# Fitting a minibinder to a DUF6129 domain-containing protein

A surface that mixes acidic side chains, nonpolar patches and exposed backbone poses a chemical problem: a partner must cover the nonpolar parts while compensating any polar groups it takes out of water. Such a site, on a DUF6129 domain-containing protein from Gammaproteobacteria, was the target of a 73-residue minibinder.

Target sequence: MISQAQINDIGGLLKQQMIDESSVNELRQKFPDIHFTYCMDDDVIAALPLHEAETFNLYLIDSRNHCLCFTQDMEIATGIVVAEIEAA

Starting binder: SRLFQGRVEILMLSLMAAREKGSQENMDRAKAFIRKFLQESAKPDEVDYSGFDPDIAAIVREIVAEVVAEKNQ

Backbone model:
């Protein structure tokens, strides 16, 4: 389960800095129960972000029962993909 | 490095999402991204398939085999 408050906090932290693996490692420390993965937004195909920002999107992952998939359901989500958007 | 496995997992998730939506176009795009990513990787045969649907894993294993064969030529 990942709450809207946690999503908002994560979005706020990421807006203050460069999006890279170092930024994601800081999130892992602050939210140890959430699994974070970093990628470029171009890596994500056929999924909708839960949270959209200017320099990144956040996607939810359900990793229960040996079956990884994108989800929109915050109650079952166990992970977040931080997907960097290249500046225009 | 550790970035390799993370990115290939996102690409496999994208492939699963494309299959769920029934979009052959997005399936083909996801496969092409996976192939390109593996072609640029130093050790494309080091993918960990734990937690992925067997049919998705089979698709990616086939791409890995093709890329590895190409690199050995």
């Amino acid at each position: 389960m990942i709450s809207q408050a946690q999503i908002n906090d994560i979005g706020g932290l990421l807006k203050q800095q460069m999006i890279d693996e170092s930024s994601v490692n800081e999130l892992r420390q602050k939210f140890p129960d959430i699994h974070f993965t970093y990628c470029m937004d171009d890596d994500v195909i056929a999924a909708l972000p839960l949270h959209e920002a200017e320099t990144f999107n956040l996607y939810l992952i359900d990793s229960r029962n040996h079956c990884l998939c994108f989800t929109q359901d915050m109650e079952i989500a166990t992970g977040i993909v931080v997907a960097e958007i290249e500046a225009a | 490095s550790r970035l390799f496995q993370g990115r290939v997992e996102i690409l496999m998730l994208s492939l699963m999402a494309a299959r769920e939506k029934g979009s052959q176009e997005n399936m083909d795009r996801a496969k092409a991204f996976i192939r390109k990513f593996l072609q640029e990787s130093a050790k494309p045969d080091e993918v960990d398939y734990s937690g992925f649907d067997p049919d998705i894993a089979a698709i990616v294993r086939e791409i890995v085999a093709e890329v590895v064969a190409e690199k050995n030529q």

All structures and binding effects came from evaluating computer-built complexes, and none was measured. Each trial mutated the best design so far, called the current lead, and was compared with it. Mutated residues always belong to the binder.

## The first helix and its neighbor

Trial 1 changed Arg2 to Lys and Arg7 to Val in the first helix. Arg2 formed a salt bridge with target Glu21, close to the like-charged target Arg28, and Arg7 paired with target Asp43. Predicted binding was diminished, and the starting design was kept. The variant could not be placed reliably. Losing the charge at position 7 was a plausible cause, but the mutations were not separated.

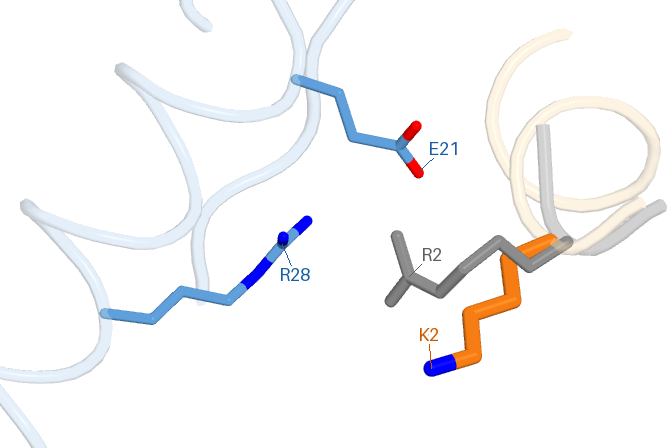
Arg2 to Lys near target Glu21 and Arg28, with the old side chain gray, the new one orange and target residues blue. These views use one predicted model apiece and draw its polar contacts as dashes; the discussion ignores those that don't recur across predictions.

Trial 2 changed Leu13 to Ile where the helix lay against target Leu68, Cys69 and Phe70. The result was near parity in predicted affinity, and Leu13 stayed. Isoleucine kept those contacts and also reached target Ile61, suggesting that this nonpolar patch accepted either shape.

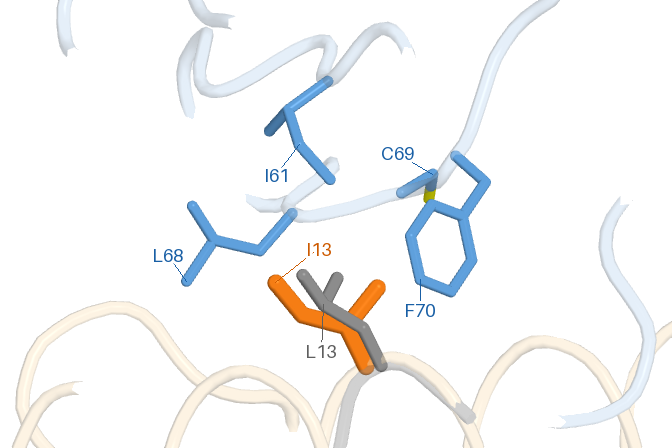
Leu13 to Ile beside target Ile61, Leu68, Cys69 and Phe70.

Trial 3 combined Lys21 to Gln with Phe33 to Lys. Lys21 touched target Ala46, while Phe33, on the second helix, rested on target Asp42, Asp43 and Ile45. The pair was expected to improve binding greatly, and the variant became the current lead. Gln21 still touched Ala46, and Lys33 lay against Asp42 and Ile45 with a hydrogen bond to the Asp42 backbone. An amine probably suited this acidic edge better than an aromatic ring, although neither mutation was tested alone.

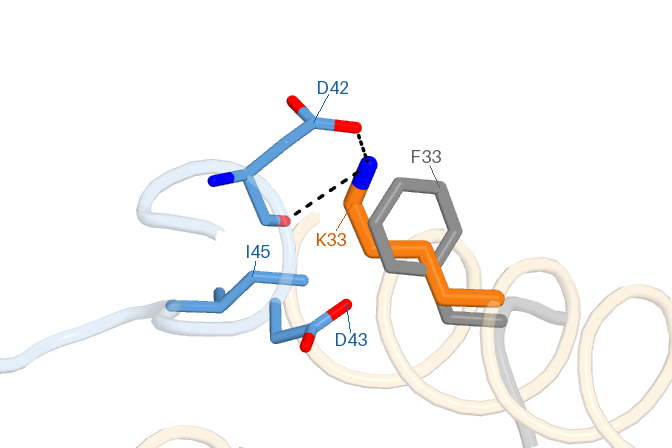
Phe33 to Lys beside target Asp42, Asp43 and Ile45.

## Along the target loop at Ile45 and Ala46

Trial 4 changed Ala17 to Trp, at a first-helix position touching target Ala46. The variant's affinity was estimated to be lower than that of the current lead. Tryptophan hydrogen-bonded to the Ala46 backbone and contacted target Ala46, Ala47 and Phe70, while binder Gln21 lost touch with Ala46. The added contacts did not explain the decline; perhaps the large ring was awkward to accommodate.

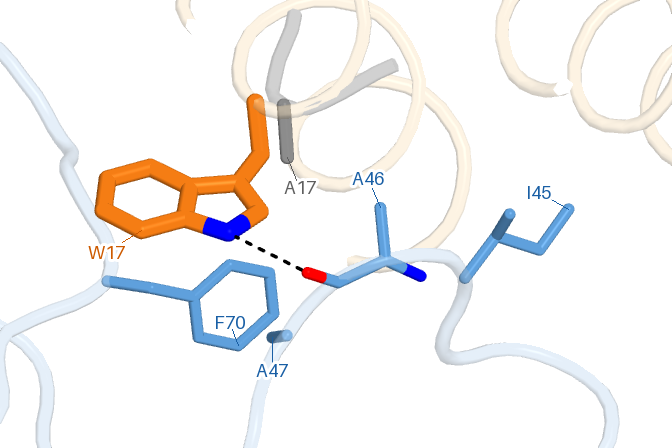
Ala17 to Trp near target Ile45, Ala46, Ala47 and Phe70.

Trial 5 examined Ser14 to Ile with Ala17 to Met. Ser14 rested on target Ile45 and hydrogen-bonded to the backbone of Asp43 and Ile45, one helical turn from the contact between Ala17 and target Ala46. Modelled binding was sharply diminished, and no dependable arrangement of the complex emerged. Isoleucine lacks serine's hydroxyl, which probably mattered, though added bulk at either position could have contributed.

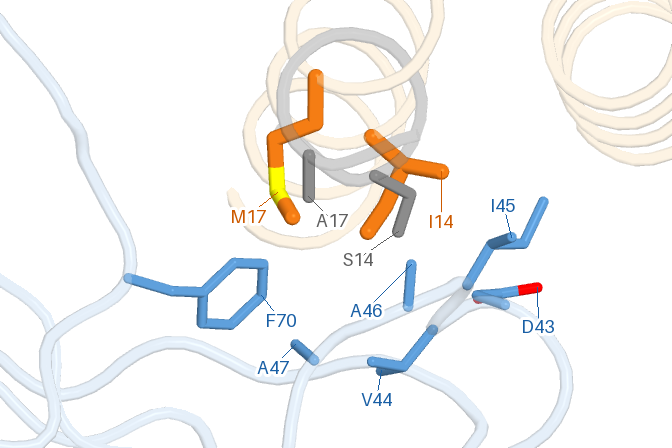
Ser14 to Ile and Ala17 to Met along target Asp43 through Ala47, with Phe70.

Trial 6 paired Gly6 to Gln with Ser14 to His. Gly6 only grazed target Thr37, whereas Ser14 held the target backbone. A large loss of predicted affinity followed, with the binder's placement uncertain. Both variants lacking Ser14 thus fared badly, consistent with a need for a small hydrogen-bonding group, but each carried a second mutation.

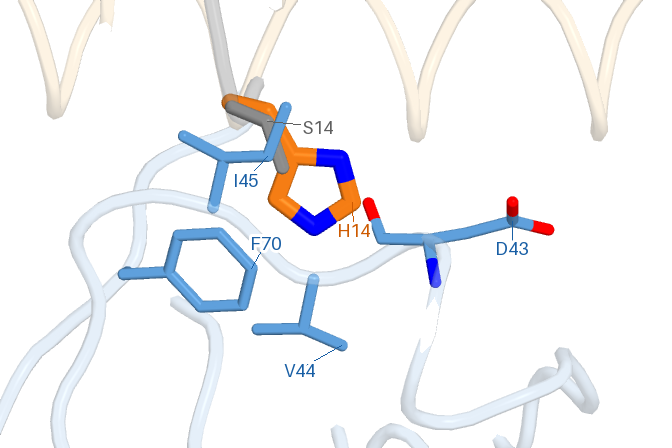
Ser14 to His near target Asp43, Val44, Ile45 and Phe70.

## The central face of the first helix

Trial 7 changed Met16 to Leu, at a position that brushed target Leu68. The mutation was expected to leave binding about as it was, and it was not kept. Leucine contacted target Cys69, and binder Arg7 settled against target Asp43. This peripheral position seemed to tolerate either nonpolar side chain.

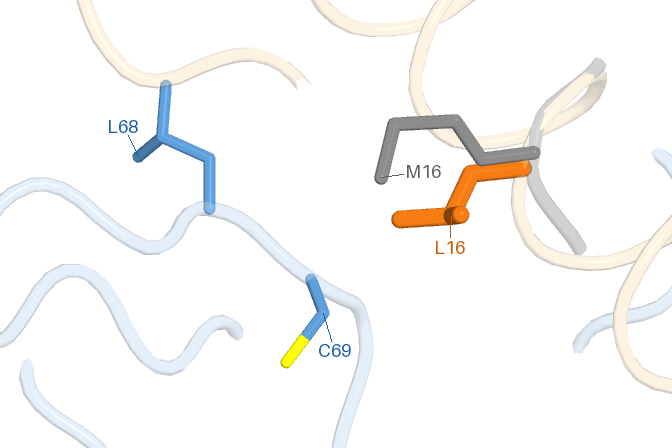
Met16 to Leu beside target Leu68 and Cys69.

Trial 8 changed Ile10 to Gln, where isoleucine nestled among target Thr37, Cys39, Asp43 and Val81. Estimated affinity was far lower than that of the current lead. The model gave no trustworthy binding geometry, but a polar amide would probably be costly to bury against these largely nonpolar strand residues.

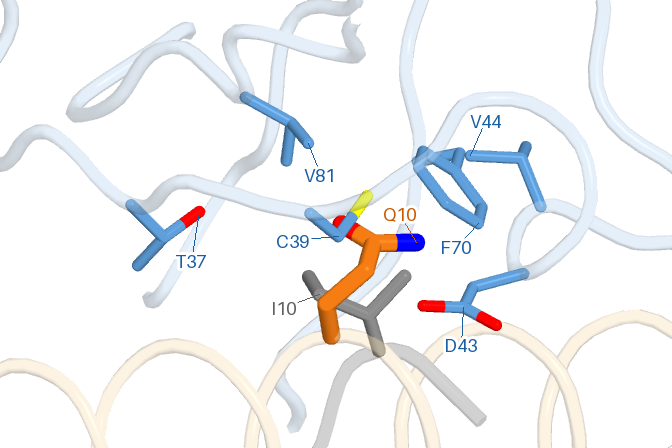
Ile10 to Gln among target Thr37, Cys39, Asp43, Val44, Phe70 and Val81.

Trial 9 examined Arg7 to Met with Ala30 to Arg. Arg7 lay against target Cys39 and formed its salt bridge with Asp43, while Ala30, on the second helix, scarcely reached target Ile45. Predicted binding was greatly diminished, and the new contacts could not be assigned with confidence. As in trial 1, removing the charge at position 7 was a likely contributor, although crowding by Arg30 could not be excluded.

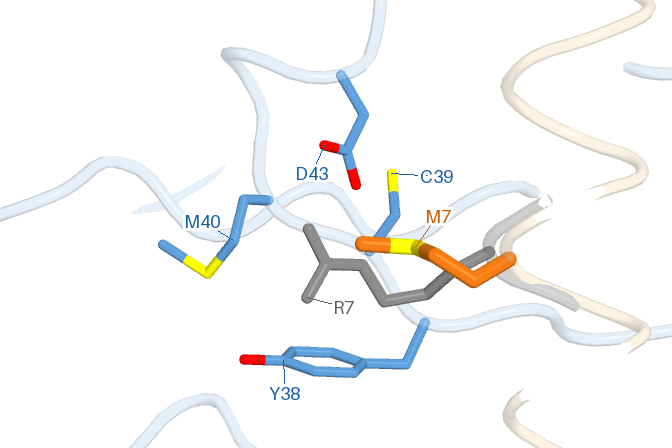
Arg7 to Met, superimposed on the earlier design's pose, near target Tyr38, Cys39, Met40 and Asp43.

Trial 10 changed Ala17 to Asp, opposite target Ala46. This brought a loss of predicted affinity. Aspartate only skimmed target Ala46 and Ala47, binder Gln21 lost its Ala46 contact, and binder Arg7 gained one with target Met40. Together with the tryptophan result, this suggested that a small, uncharged side chain fitted best here.

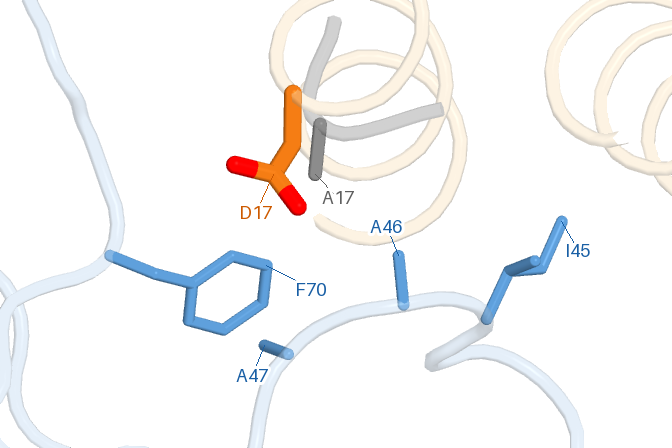
Ala17 to Asp near target Ile45, Ala46, Ala47 and Phe70.

## Around target Leu68

Trial 11 changed Phe52 to Ile, in a binder loop where the ring leaned on target Leu68. The mutation was expected to improve binding greatly and was carried forward. Isoleucine hardly touched Leu68, while binder Met16 gained contact with target Cys69 and Gln21 lost contact with target Ala46. These shifts did not readily explain the gain, though removing the ring may have let neighboring residues seat better.

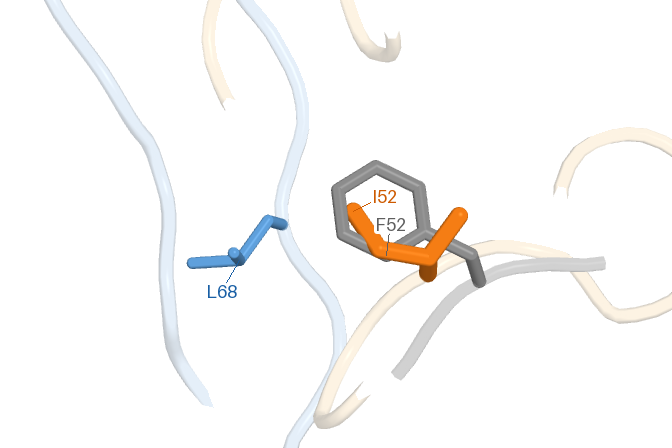
Phe52 to Ile beside target Leu68.

Trial 12 changed Glu9 to Thr, at a first-helix position that also lay against target Leu68. Affinity was estimated to be higher than that of the current lead, which this variant replaced. Threonine made only glancing contact with Leu68. The benefit may have come from withdrawing a long, charged side chain from a nonpolar neighbor.

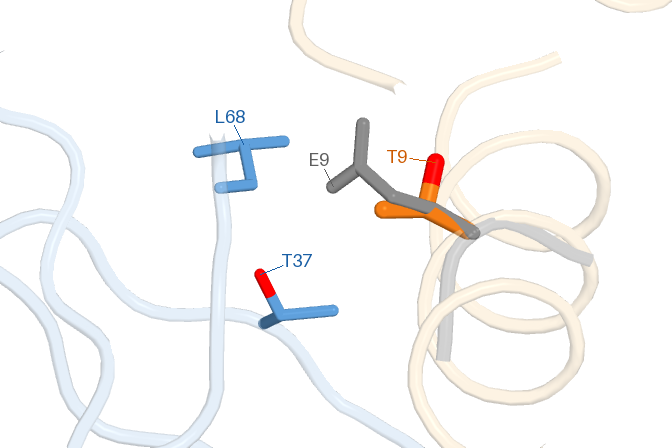
Glu9 to Thr near target Thr37 and Leu68.

## The target's strands and the surrounding rim

Trial 13 examined Ile10 to Gln in this new background, where isoleucine still contacted target Thr37, Cys39, Asp43 and Val81. Computed binding was again severely diminished, with no reliable placement of the binder. The changes around target Leu68 apparently could not offset a polar group here.

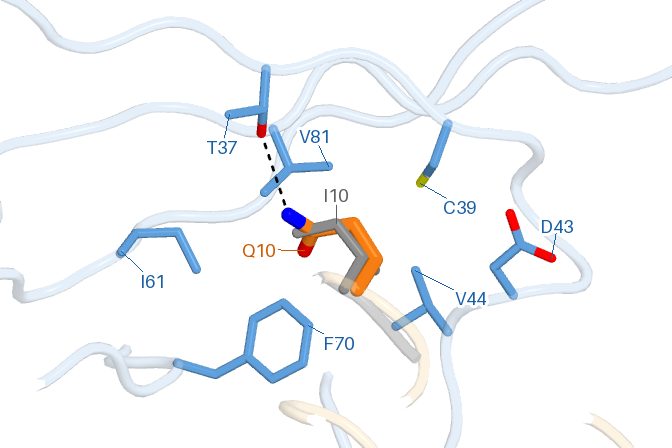
Ile10 to Gln among target Thr37, Cys39, Asp43, Val44, Ile61, Phe70 and Val81.

Trial 14 combined Asn26 to Ile with Lys33 to Glu on the second helix. Both original residues touched target Ile45, and Lys33 by now held target Asp42 through a salt bridge as well as the backbone hydrogen bond. The outcome was a loss of predicted affinity. Ile26 only brushed target Ile45 and Ala46, and Glu33 kept Ile45 but lost Asp42. Repulsion between carboxylates was a reasonable explanation, although position 26 may have shared responsibility.

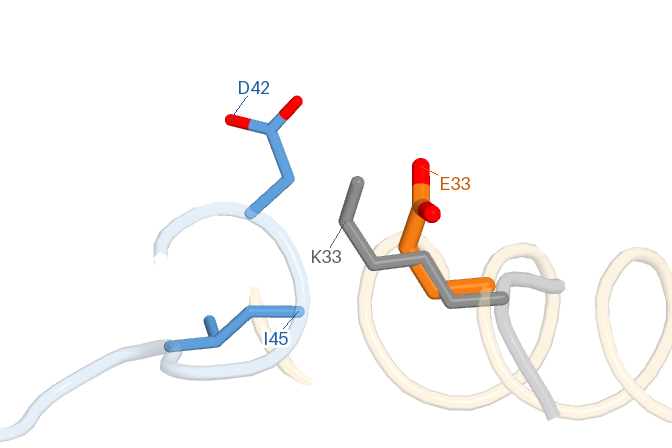
Lys33 to Glu beside target Asp42 and Ile45.

Trial 15 changed Arg7 to His. Arginine stretched across target Cys39 and Met40 to pair with Asp43. The mutation was expected to weaken binding greatly. Histidine touched Asp43 and hydrogen-bonded to it, but formed no salt bridge. Binder Arg2, Leu3 and Ile10 also lost contact with target Arg28, Tyr38 and Cys39, respectively, although Lys33 gained a salt bridge to target Asp43. Arginine's reach and charge both appeared important, in keeping with the valine and methionine variants.

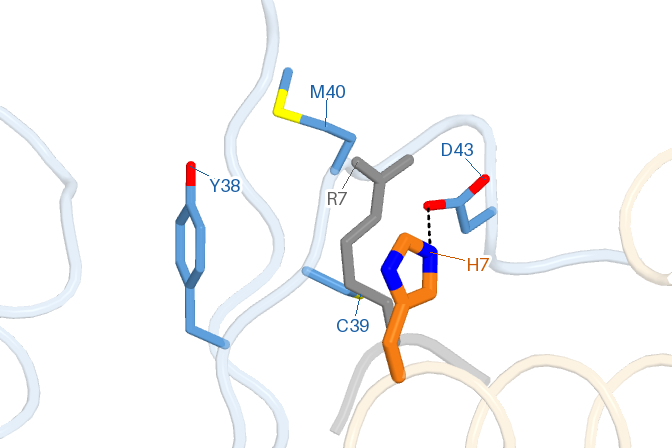
Arg7 to His near target Tyr38, Cys39, Met40 and Asp43.

Trial 16 changed Ile10 to Leu, amid target Thr37, Cys39, Asp43 and Val81. Estimated affinity fell far below that of the current lead. Leucine kept Cys39 and Val81 and reached target Phe70, but lost Thr37 and Asp43. Binder Arg2, Leu3 and Arg7 each shed a contact, while Lys33 gained a salt bridge to target Asp43. Because the two isomers are similarly nonpolar, the position of the branch probably determined the fit.

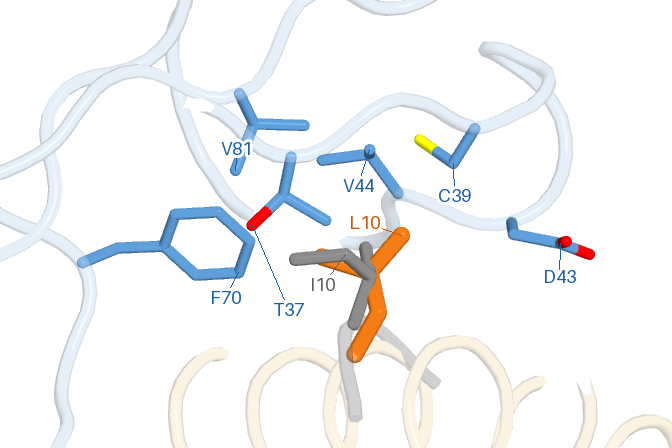
Ile10 to Leu among target Thr37, Cys39, Asp43, Val44, Phe70 and Val81.

Trial 17 examined Ile10 to Gln, in that same pocket, with Asn26 to Leu, where asparagine touched target Ile45. Predicted binding was greatly diminished. Gln10 retained only target Cys39 and Val81, and Leu26 still touched Ile45. Binder Gln21 gained a hydrogen bond to the target Ala46 backbone, while Arg2 parted from target Arg28. Glutamine's earlier results on its own made position 10 the likely cause.

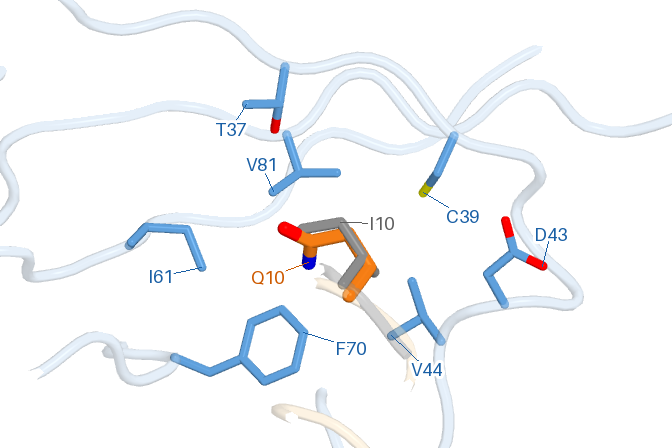
Ile10 to Gln with target Thr37, Cys39, Asp43, Val44, Ile61, Phe70 and Val81.

Trial 18 paired Met16 to Leu with Ser50 to Lys. Met16 rested on target Cys69, and Ser50, in the binder loop, grazed target Leu68. Predicted affinity was near parity, and the current lead stood. Leu16 lightly touched Leu68 and Cys69, and Lys50 scarcely reached Leu68, suggesting that neither position bore much of the interaction.

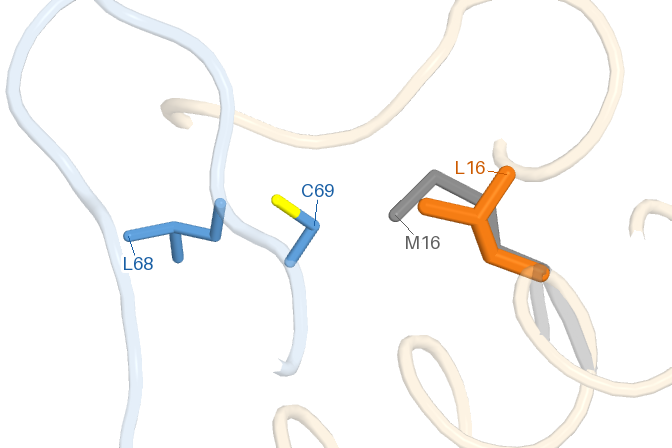
Met16 to Leu near target Leu68 and Cys69.

## The interface as a whole

The best design was the one from trial 12, carrying Glu9 to Thr, Lys21 to Gln, Phe33 to Lys and Phe52 to Ile. Its predicted binding was far better than that of the starting design, and its interface was modelled with confidence.

Final binder: SRLFQGRVTILMLSLMAAREQGSQENMDRAKAKIRKFLQESAKPDEVDYSGIDPDIAAIVREIVAEVVAEKNQ

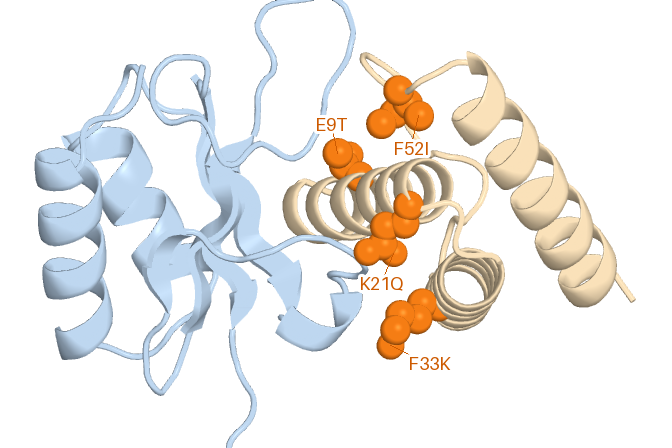
The whole final complex, with the target pale blue, the binder pale orange and side chains that differ from the start as orange spheres.

The predictions favored an interface carried by the binder's first helix. Position 7 called for a long, positive arginine reaching target Asp43, and position 10 for isoleucine against target Thr37, Cys39 and Val81. Position 13 accepted leucine or isoleucine over target Leu68, Cys69 and Phe70. Small residues suited the target loop, with alanine at 17 and, judging from paired mutations, a hydrogen-bonding serine at 14.

At the rim, the predictions favored designs with lysine at 33 beside target Asp42, again on paired evidence. Near target Leu68, whose backbone hydrogen-bonded to that of binder Gly51, they preferred threonine to glutamate at 9 and isoleucine to phenylalanine at 52. They argued against removing the charge at 7, altering shape or polarity at 10, adding bulk at 14 or 17, and placing an acid at 17 or, probably, 33.